Designing a nanobody against a C4-type zinc ribbon domain-containing protein

The target is a C4-type zinc ribbon domain-containing protein from an Eisenbacteria bacterium, possibly a single domain of it.

Target sequence: MNDQLQALVALQDLDLLIREAKDPERATQEEELGFPLGGVDKLERTRERLAKQIDDRLLQLYERMSRRYDRVVVRVEGSVCLGCFMGLPTAATRRVSDSRRVENCENCGRILYRI

Starting nanobody, numbered sequentially along the chain: QVQLVESGGGLAQAGGSLRLSCAASGRTGGIRIAAWFRQPPGKEREFVAAGYFLVDLTYYADSVKGRFTISRDNAKNTVYLQMNSLKPEDTAVYYCAAATEFKLVLASSMDYWGQGTQVTVSS

Co-folded model of the target and the binder:
């Protein structure tokens, strides 16, 4: 997996964590358990730094698709997109494995990666 | 699938330092979070420090901020807790924990736990 896709997966993980950290029910539970809630600002600053490492076109694609899906960057398992669970053509599956470029699922449009 | 083993505990004097290690083995490639918790005598387990090392993000309990540092050695699959300026209040069993998803660090959120290592800080 190339460095750009790795950074994008981490950005997605951060975005999901930020959403969890802003949930009022989770915020109350964290105070009771001692985890410092002041970390939301820190998470957002970390997101900003990571976003700067990502190519602008890729980041814009991710941001646009995030309005539609909670998980935009998804793994391919075998020949299956784990975002929409549809099979991919053999050629598309090989491109995800061999490509240094970003590949999108032909069915759902999600950004694909393979471990 | 993952085993965590703490080491480096023991007796220290107030103002002293200790370095705890947490060696991970097994299928460690899925670990996203490493954390330290502690259980002082007669008290409930409490959060100490957490690392989201893929994004270079660390968190600390207010009681240890500035004194403790969590870090990782990727080559050794080992996470450390450097404890400086130790106080008697730091006396506890220290536990290493890990999780496979990016999530808030709560005890209930951890997938794997070590057995614990005793740290005792005398006056």
């Amino acid at each position: 997996m190339n460095d750009q896709l790795q950074a994008l997966v981490a950005l997605q993980d951060l975005d999901l964590l930020i959403r969890e950290a802003k949930d009022p029910e989770r915020a109350t539970q964290e105070e009771e358990l001692g985890f410092p809630l002041g970390g939301v600002d820190k998470l957002e600053r970390t997101r900003e730094r990571l976003a700067k490492q990502i190519d602008d076109r890729l980041l814009q694609l991710y941001e646009r698709m995030s309005r539609r899906y909670d998980r935009v960057v998804v793994r391919v398992e075998g020949s299956v997109c784990l975002g929409c669970f549809m099979g991919l053509p053999t050629a598309a599956t090989r491109r995800v494995s061999d490509s240094r470029r970003v590949e999108n699922c032909e069915n759902c449009g999600r950004i694909l990666y393979r471990i | 699938q993952v085993q965590l083993v703490e080491s480096g505990g023991g007796l220290a004097q107030a103002g002293g330092s200790l370095r705890l290690s947490c060696a991970a083995s097994g299928r460690t490639g899925g670990i996203r979070i490493a954390a330290w918790f502690r259980q002082p005598p007669g008290k409930e387990r409490e959060f100490v420090a957490a690392g989201y090392f893929l994004v270079d993000l660390t968190y600390y309990a207010d009681s240890v901020k500035g004194r403790f540092t969590i870090s990782r050695d990727n080559a050794k699959n080992t996470v450390y807790l450097q404890m400086n300026s130790l106080k008697p209040e730091d006396t506890a069993v220290y536990y290493c924990a890990a999780a496979t998803e990016f999530k808030l660090v709560l005890a209930s959120s951890m997938d794997y736990w070590g057995q614990g290592t005793q740290v005792t800080v005398s006056s």

Each effect described here rests on a model's assessment of a predicted complex, so structures and outcomes alike are computed rather than measured.

Is the variant with V55I in CDR2 and F102V in CDR3 predicted to bind the target worse than the starting design? No, better. Binder position 55 trades its contact with target T46 for D13 and L14, while position 102 still rests against D13. Binder L54 also reaches target V9 and A10, and R32 gains a hydrogen bond to Y113, although Y59 leaves K42 and L43. CDR2 may sit more snugly along the target's helix, but neither substitution can be credited alone. This variant becomes the current lead.

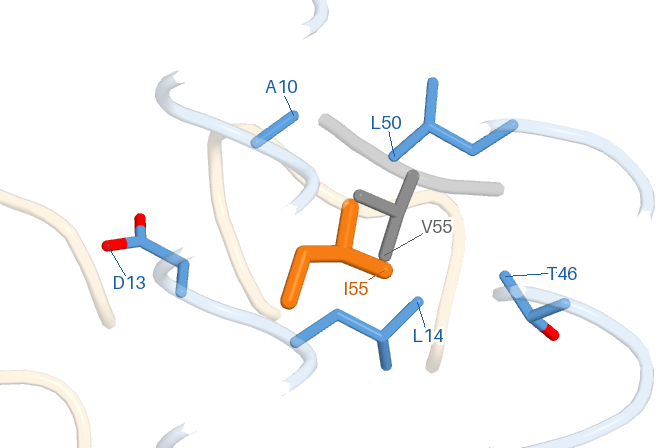
V55I beside target A10, D13, L14 and T46, with the old side chain in gray, the new one in orange and target residues in blue. These views use one predicted model apiece and draw its polar contacts as dashes; a bond that most other predictions lack is treated as absent in the text.

Is E101L, in CDR3, expected to increase affinity for the target? No, little change is expected. Binder E101 forms a salt bridge with target R71, and leucine makes no lasting contact in its place. The bridge seems to contribute little, and the current lead stands.

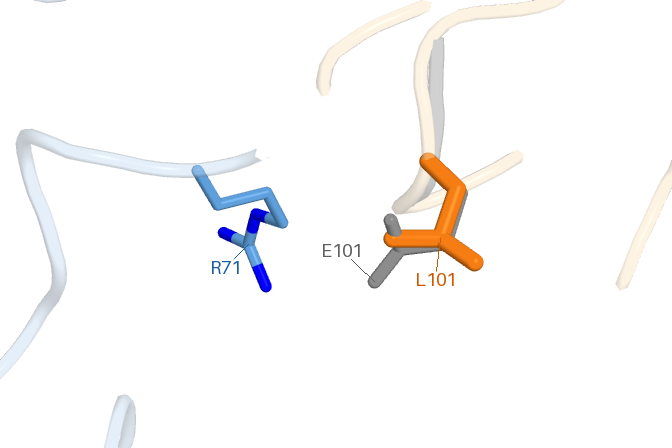
E101L beside target R71.

Claim: the variant with Y52E in CDR2 is a better predicted binder than the current lead. Agree or disagree? Disagree; it is predicted to bind worse. The binder's tyrosine lies against target L17, whereas glutamate gives up that contact and brings a negative charge close to target D13. Lost hydrophobic packing and charge repulsion probably both count against it. Y52 stays.

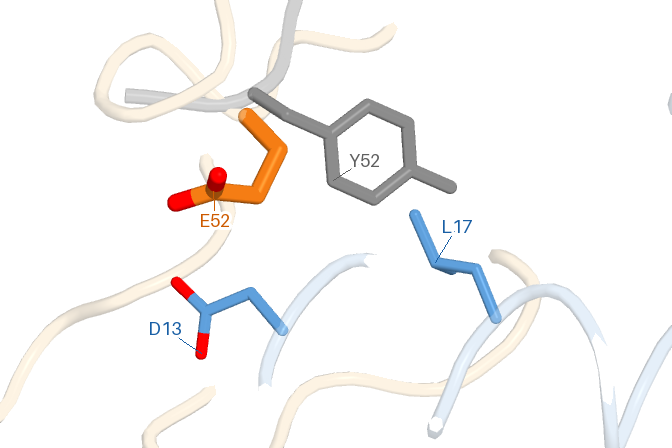
Y52E beside target D13 and L17.

What is the verdict on L54K in CDR2 with V105M in CDR3: a help, a hindrance, or neither for predicted binding? A hindrance. Binder L54 covers target V9 and A10, but lysine only grazes A10. Binder V105 leans on target F35, while methionine just brushes L33, and the binder's framework residue F47 loses F35 too. Hydrophobic contact thins at both sites, so either substitution could be responsible. Neither is kept.

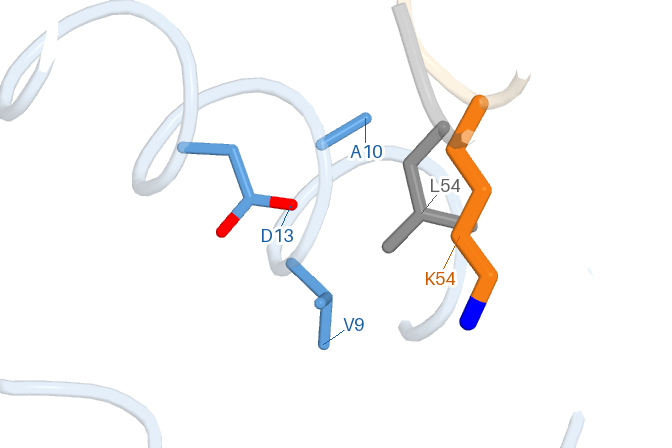
L54K beside target V9, A10 and D13.

Would T58V, in CDR2, be worth keeping for binding purposes? Not especially; predicted binding hardly changes. The binder's threonine only skims target K42, and valine has no consistent partner. Exchanging a hydroxyl for a methyl group seems to matter little on the fringe of the interface, and T58 remains.

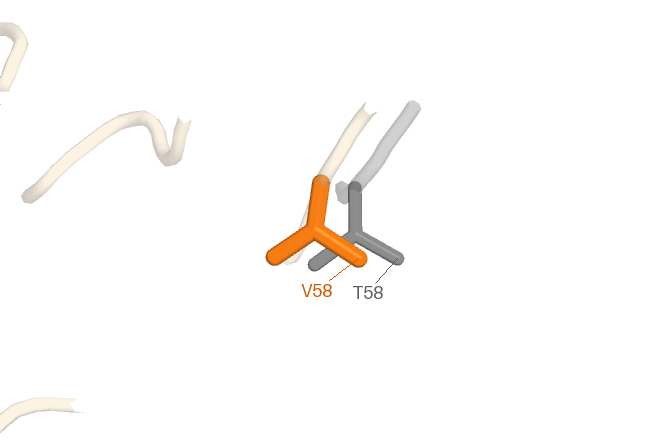
T58V, with no target residue near enough to be drawn.

Does E101M, in CDR3, raise predicted binding? It doesn't; the prediction is flat. Methionine replaces the binder's salt bridge to target R71 with a glancing touch. Two uncharged side chains now give the same result here, which supports the idea that the bridge is dispensable. The current lead keeps E101.

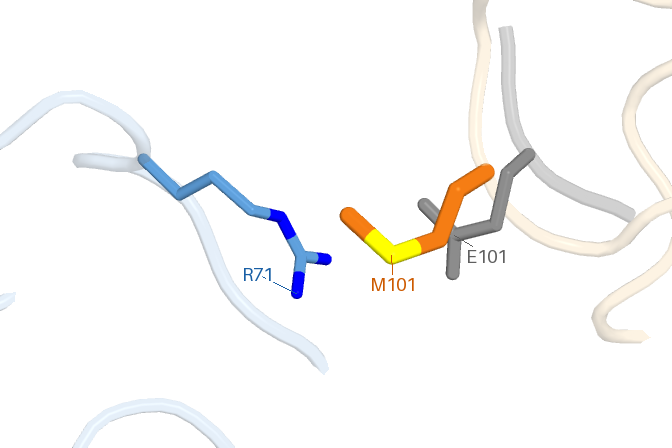
E101M beside target R71.

Is the variant with L106R in CDR3 expected to bind the target worse? No, better. The binder's leucine rests against target Q29 and L33. Arginine keeps the L33 contact, hydrogen-bonds to Q29 and forms a salt bridge with E20. Its long stem and charged tip plausibly suit a spot where greasy and acidic groups meet. Binder E101 loses its bridge to target R71, with no evident penalty. This variant becomes the current lead.

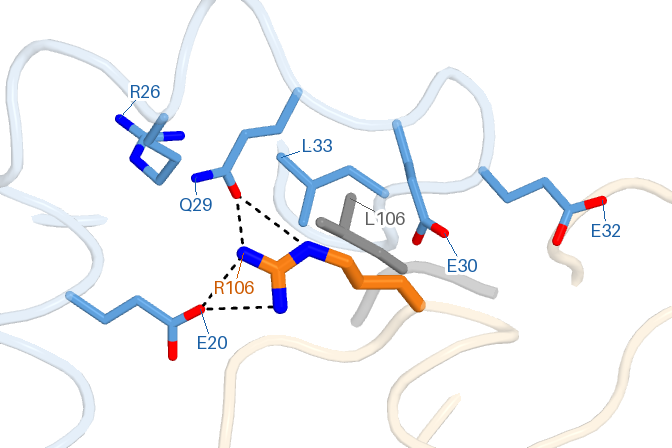
L106R among target E20, R26, Q29, E30, E32 and L33.

Is Y52P, in CDR2, expected to increase affinity? No, a large decrease is expected. Proline cannot make the tyrosine's contact with target L17, and binder Y59 also slips off target P36. Besides removing the aromatic ring, proline restricts the backbone and may distort CDR2. The substitution is dropped.

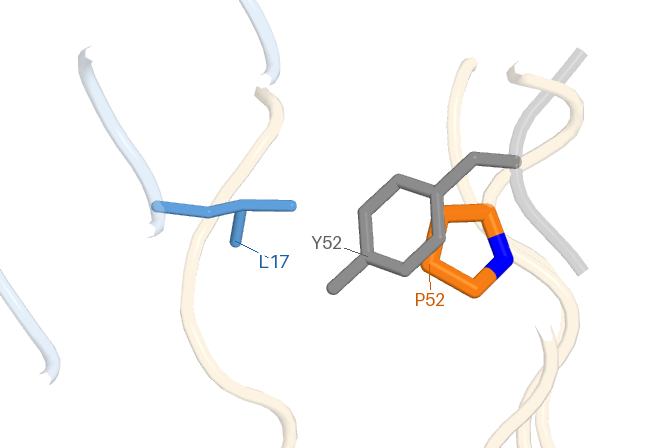
Y52P beside target L17.

Claim: Y52I with I55L, both in CDR2, improves on the current lead's predicted binding. Agree or disagree? Disagree; it is predicted to bind far worse. Isoleucine at binder position 52 scarcely reaches target L17, while leucine at 55 keeps D13 and L14 and adds A10. The two effects cannot be separated, but position 52 is the likelier cause, since each replacement there weakens the L17 contact and fares poorly. Y52 and I55 both stay.

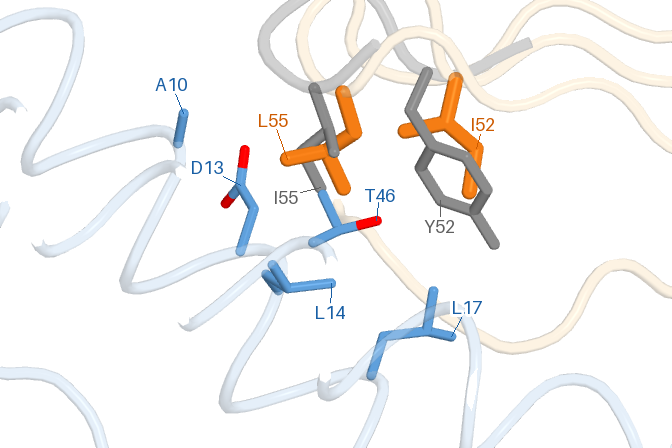
Y52I and I55L beside target A10, D13, L14, L17 and T46.

Is V102P, in CDR3, a help, a hindrance, or neither for predicted binding? A help. The binder's valine touches target D13 and L17, and proline holds on to D13 alone, so the contacts do not explain the gain. One possibility is that proline stiffens CDR3 in a shape that fits the target. This variant becomes the current lead.

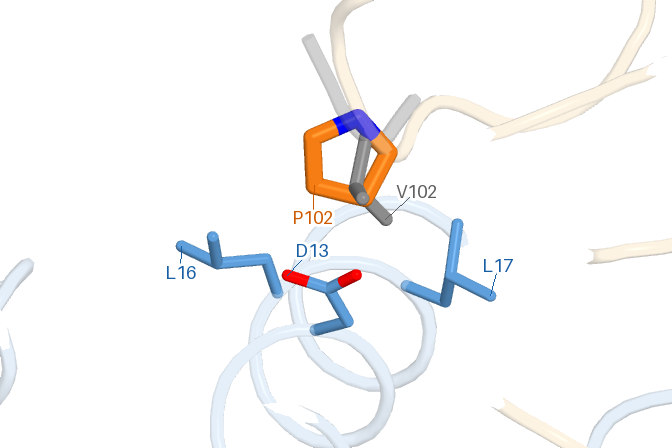
V102P beside target D13, L16 and L17.

If S108E were adopted in CDR3, would it be worth keeping? Not especially; modelled binding is about the same. Neither serine nor glutamate makes a stable target contact in this comparison, so the added charge apparently finds nothing to attract or repel. The binder keeps S108.

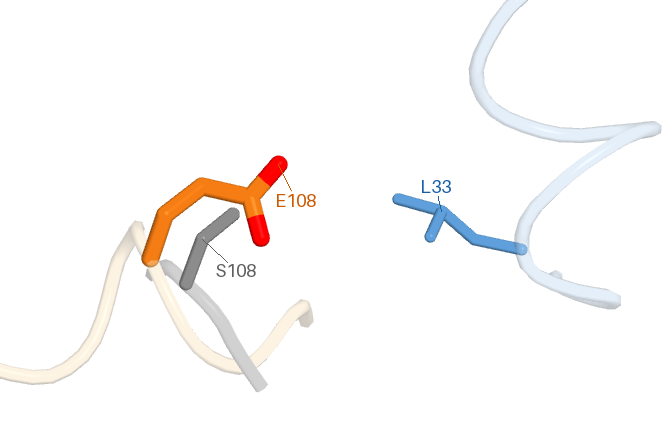
S108E near target L33.

Do T100L and V105L, together in CDR3, raise predicted binding? They don't; it stays level. Binder position 100 has no regular partner before or after. V105 makes a backbone hydrogen bond with target G34, which disappears with leucine, and binder L57 and T58 lose contacts with target L43 and K42, respectively. The contacts do not show why these losses cost so little. The current lead is unchanged.

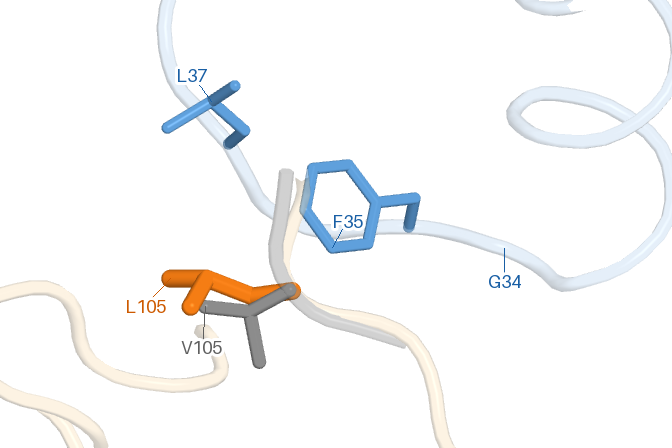
V105L near target G34, F35 and L37.

Is the variant with G30L in CDR1 and L104G in CDR3 predicted to bind worse? No, better. Leucine at binder position 30 reaches target R75, on a strand, where glycine had no partner, although binder R27 also comes near that like charge. At 104, glycine gives up side-chain contacts with target L17, E20, A21 and F35 but preserves the backbone hydrogen bond to E20. The gain could come from the new CDR1 contact, a less crowded CDR3, or both. The pair is carried forward in the current lead.

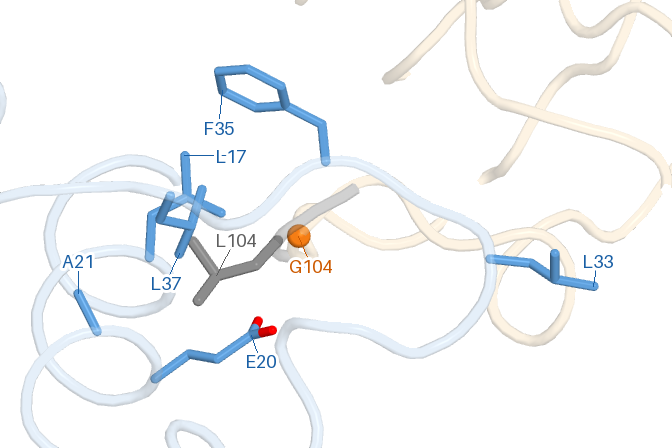
L104G among target L17, E20, A21, L33, F35 and L37.

Is A34M, in CDR1, expected to increase affinity? No, essentially no change is expected. Neither side chain engages the target, which probably explains why the extra bulk makes no difference. Binder Y59 picks up target P36 without a noticeable benefit, and A34 is retained.

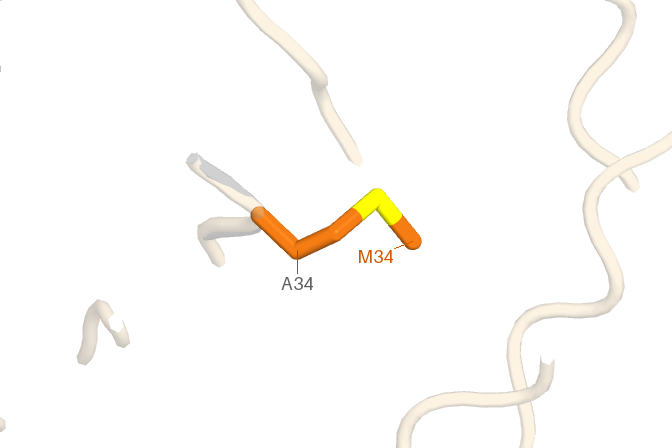
A34M, with no target residue close enough to be drawn.

Claim: the variant with A107P in CDR3 is predicted to outperform the current lead. Agree or disagree? Disagree; the two are about equal. Binder A107 makes a backbone hydrogen bond with target L33, whereas proline, which has no amide hydrogen to donate, merely grazes that residue. Either the bond is worth little or the added rigidity makes up for it. Alanine stays.

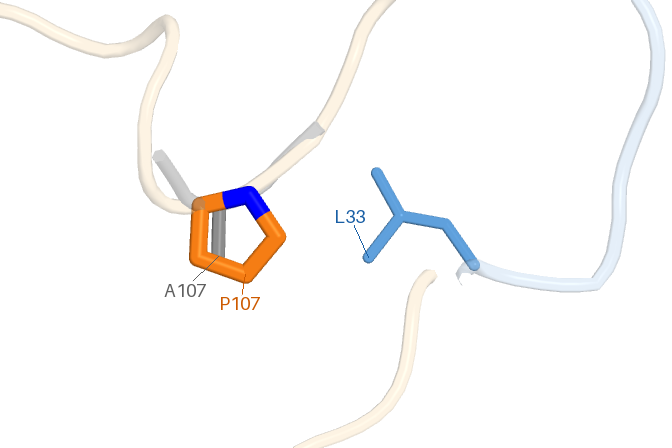
A107P beside target L33.

How do I55T and L57F, both in CDR2, rate for predicted binding: a help, a hindrance, or neither? A large hindrance. Threonine at binder position 55 keeps target L14 and exchanges D13 for A10, while phenylalanine at 57 meets K42 and L43 just as leucine does. Binder Y59 and V105 gain contacts, but L30 loses target R75 and F47 loses G34. A more polar residue at 55 or a bulkier one at 57 may shift how the nanobody sits. Neither is adopted.

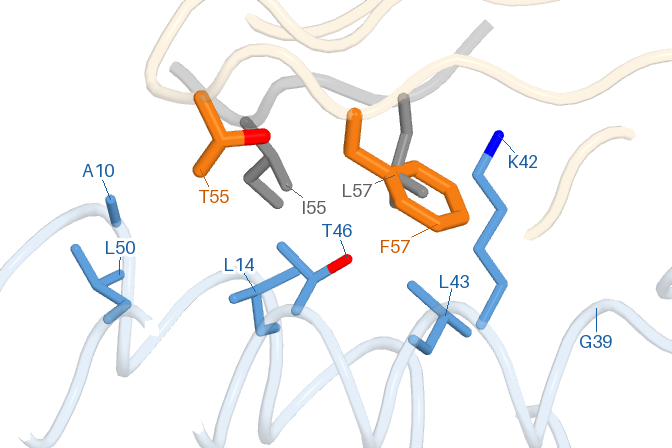
I55T and L57F among target A10, L14, K42, L43 and T46.

Would K103R, in CDR3, be worth keeping for binding purposes? Not especially; the predicted difference is negligible. The binder's lysine lightly touches target L17 and E20, while arginine lies near the like charge of target R71. Neither seems to do much at the interface, and K103 remains.

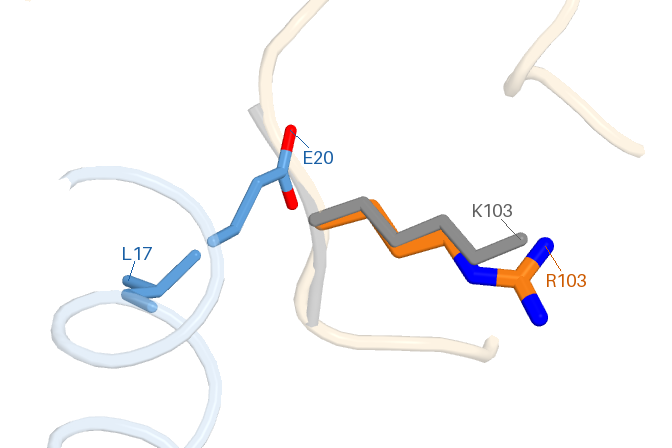
K103R near target L17 and E20.

Does L30I in CDR1 with P102K in CDR3 raise predicted binding? It doesn't; it lowers it sharply. Binder position 30 moves from target R75 to I115. P102, which in the current lead sits against target D13 and L16, gives way to a lysine that makes a backbone hydrogen bond to R71 instead, and binder G104 loses its bond to E20. This suggests that CDR3 pulls away from the helix without its proline, though L30I may share the blame. Both substitutions are set aside.

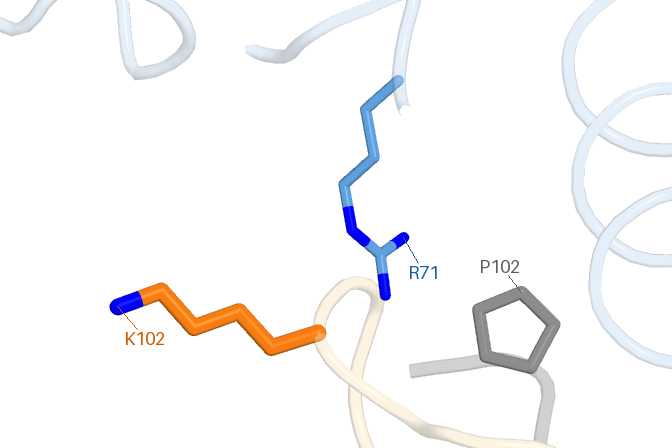
P102K beside target R71, with the old binder laid onto the new pose.

The best design overall carries G30L, V55I, F102P, L104G and L106R. It is predicted to bind far better than the starting nanobody, and its interface is modelled with confidence.

Final sequence: QVQLVESGGGLAQAGGSLRLSCAASGRTGLIRIAAWFRQPPGKEREFVAAGYFLIDLTYYADSVKGRFTISRDNAKNTVYLQMNSLKPEDTAVYYCAAATEPKGVRASSMDYWGQGTQVTVSS

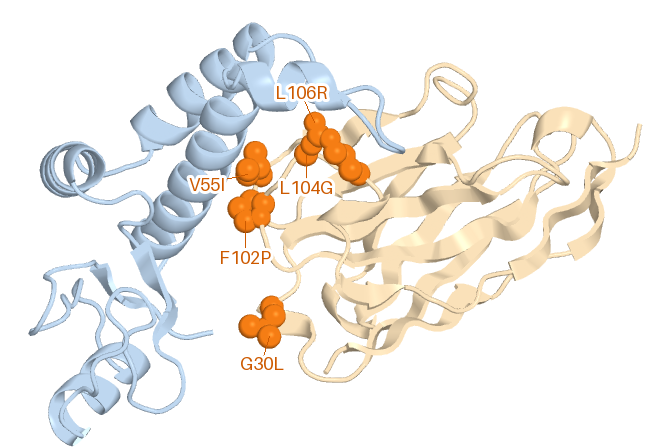
The whole final complex, with the target in pale blue, the binder in pale orange and the side chains that differ from the start as orange spheres.

The predictions favor a binder that covers the target's helix from V9 to E20. Binder Y52 against target L17 is the clearest requirement, and its large aromatic side chain is best left in place. Hydrophobic L54 and I55 cover target V9, A10, D13 and L14, while L57 meets K42 and L43, though the evidence for these comes from paired substitutions. Binder R32 bridges to target D13 and hydrogen-bonds to Y113, and F47 and Y59 lie against F35, but none of these is varied.

In CDR3, the predictions favor proline at 102 against target D13 and L16, and arginine at 106 to pair with E20. Glycine at 104, which keeps a backbone bond to E20, is favored together with leucine at 30 against target R75. The changes tried at binder positions 34, 58, 101, 103, 107 and 108 make little difference, as does T100L with V105L.

The predictions argue against shrinking binder position 52 or giving it a negative charge beside target D13. Lysine at 54 or 102, threonine at 55 and phenylalanine at 57 also call for caution, although each appears only alongside another substitution.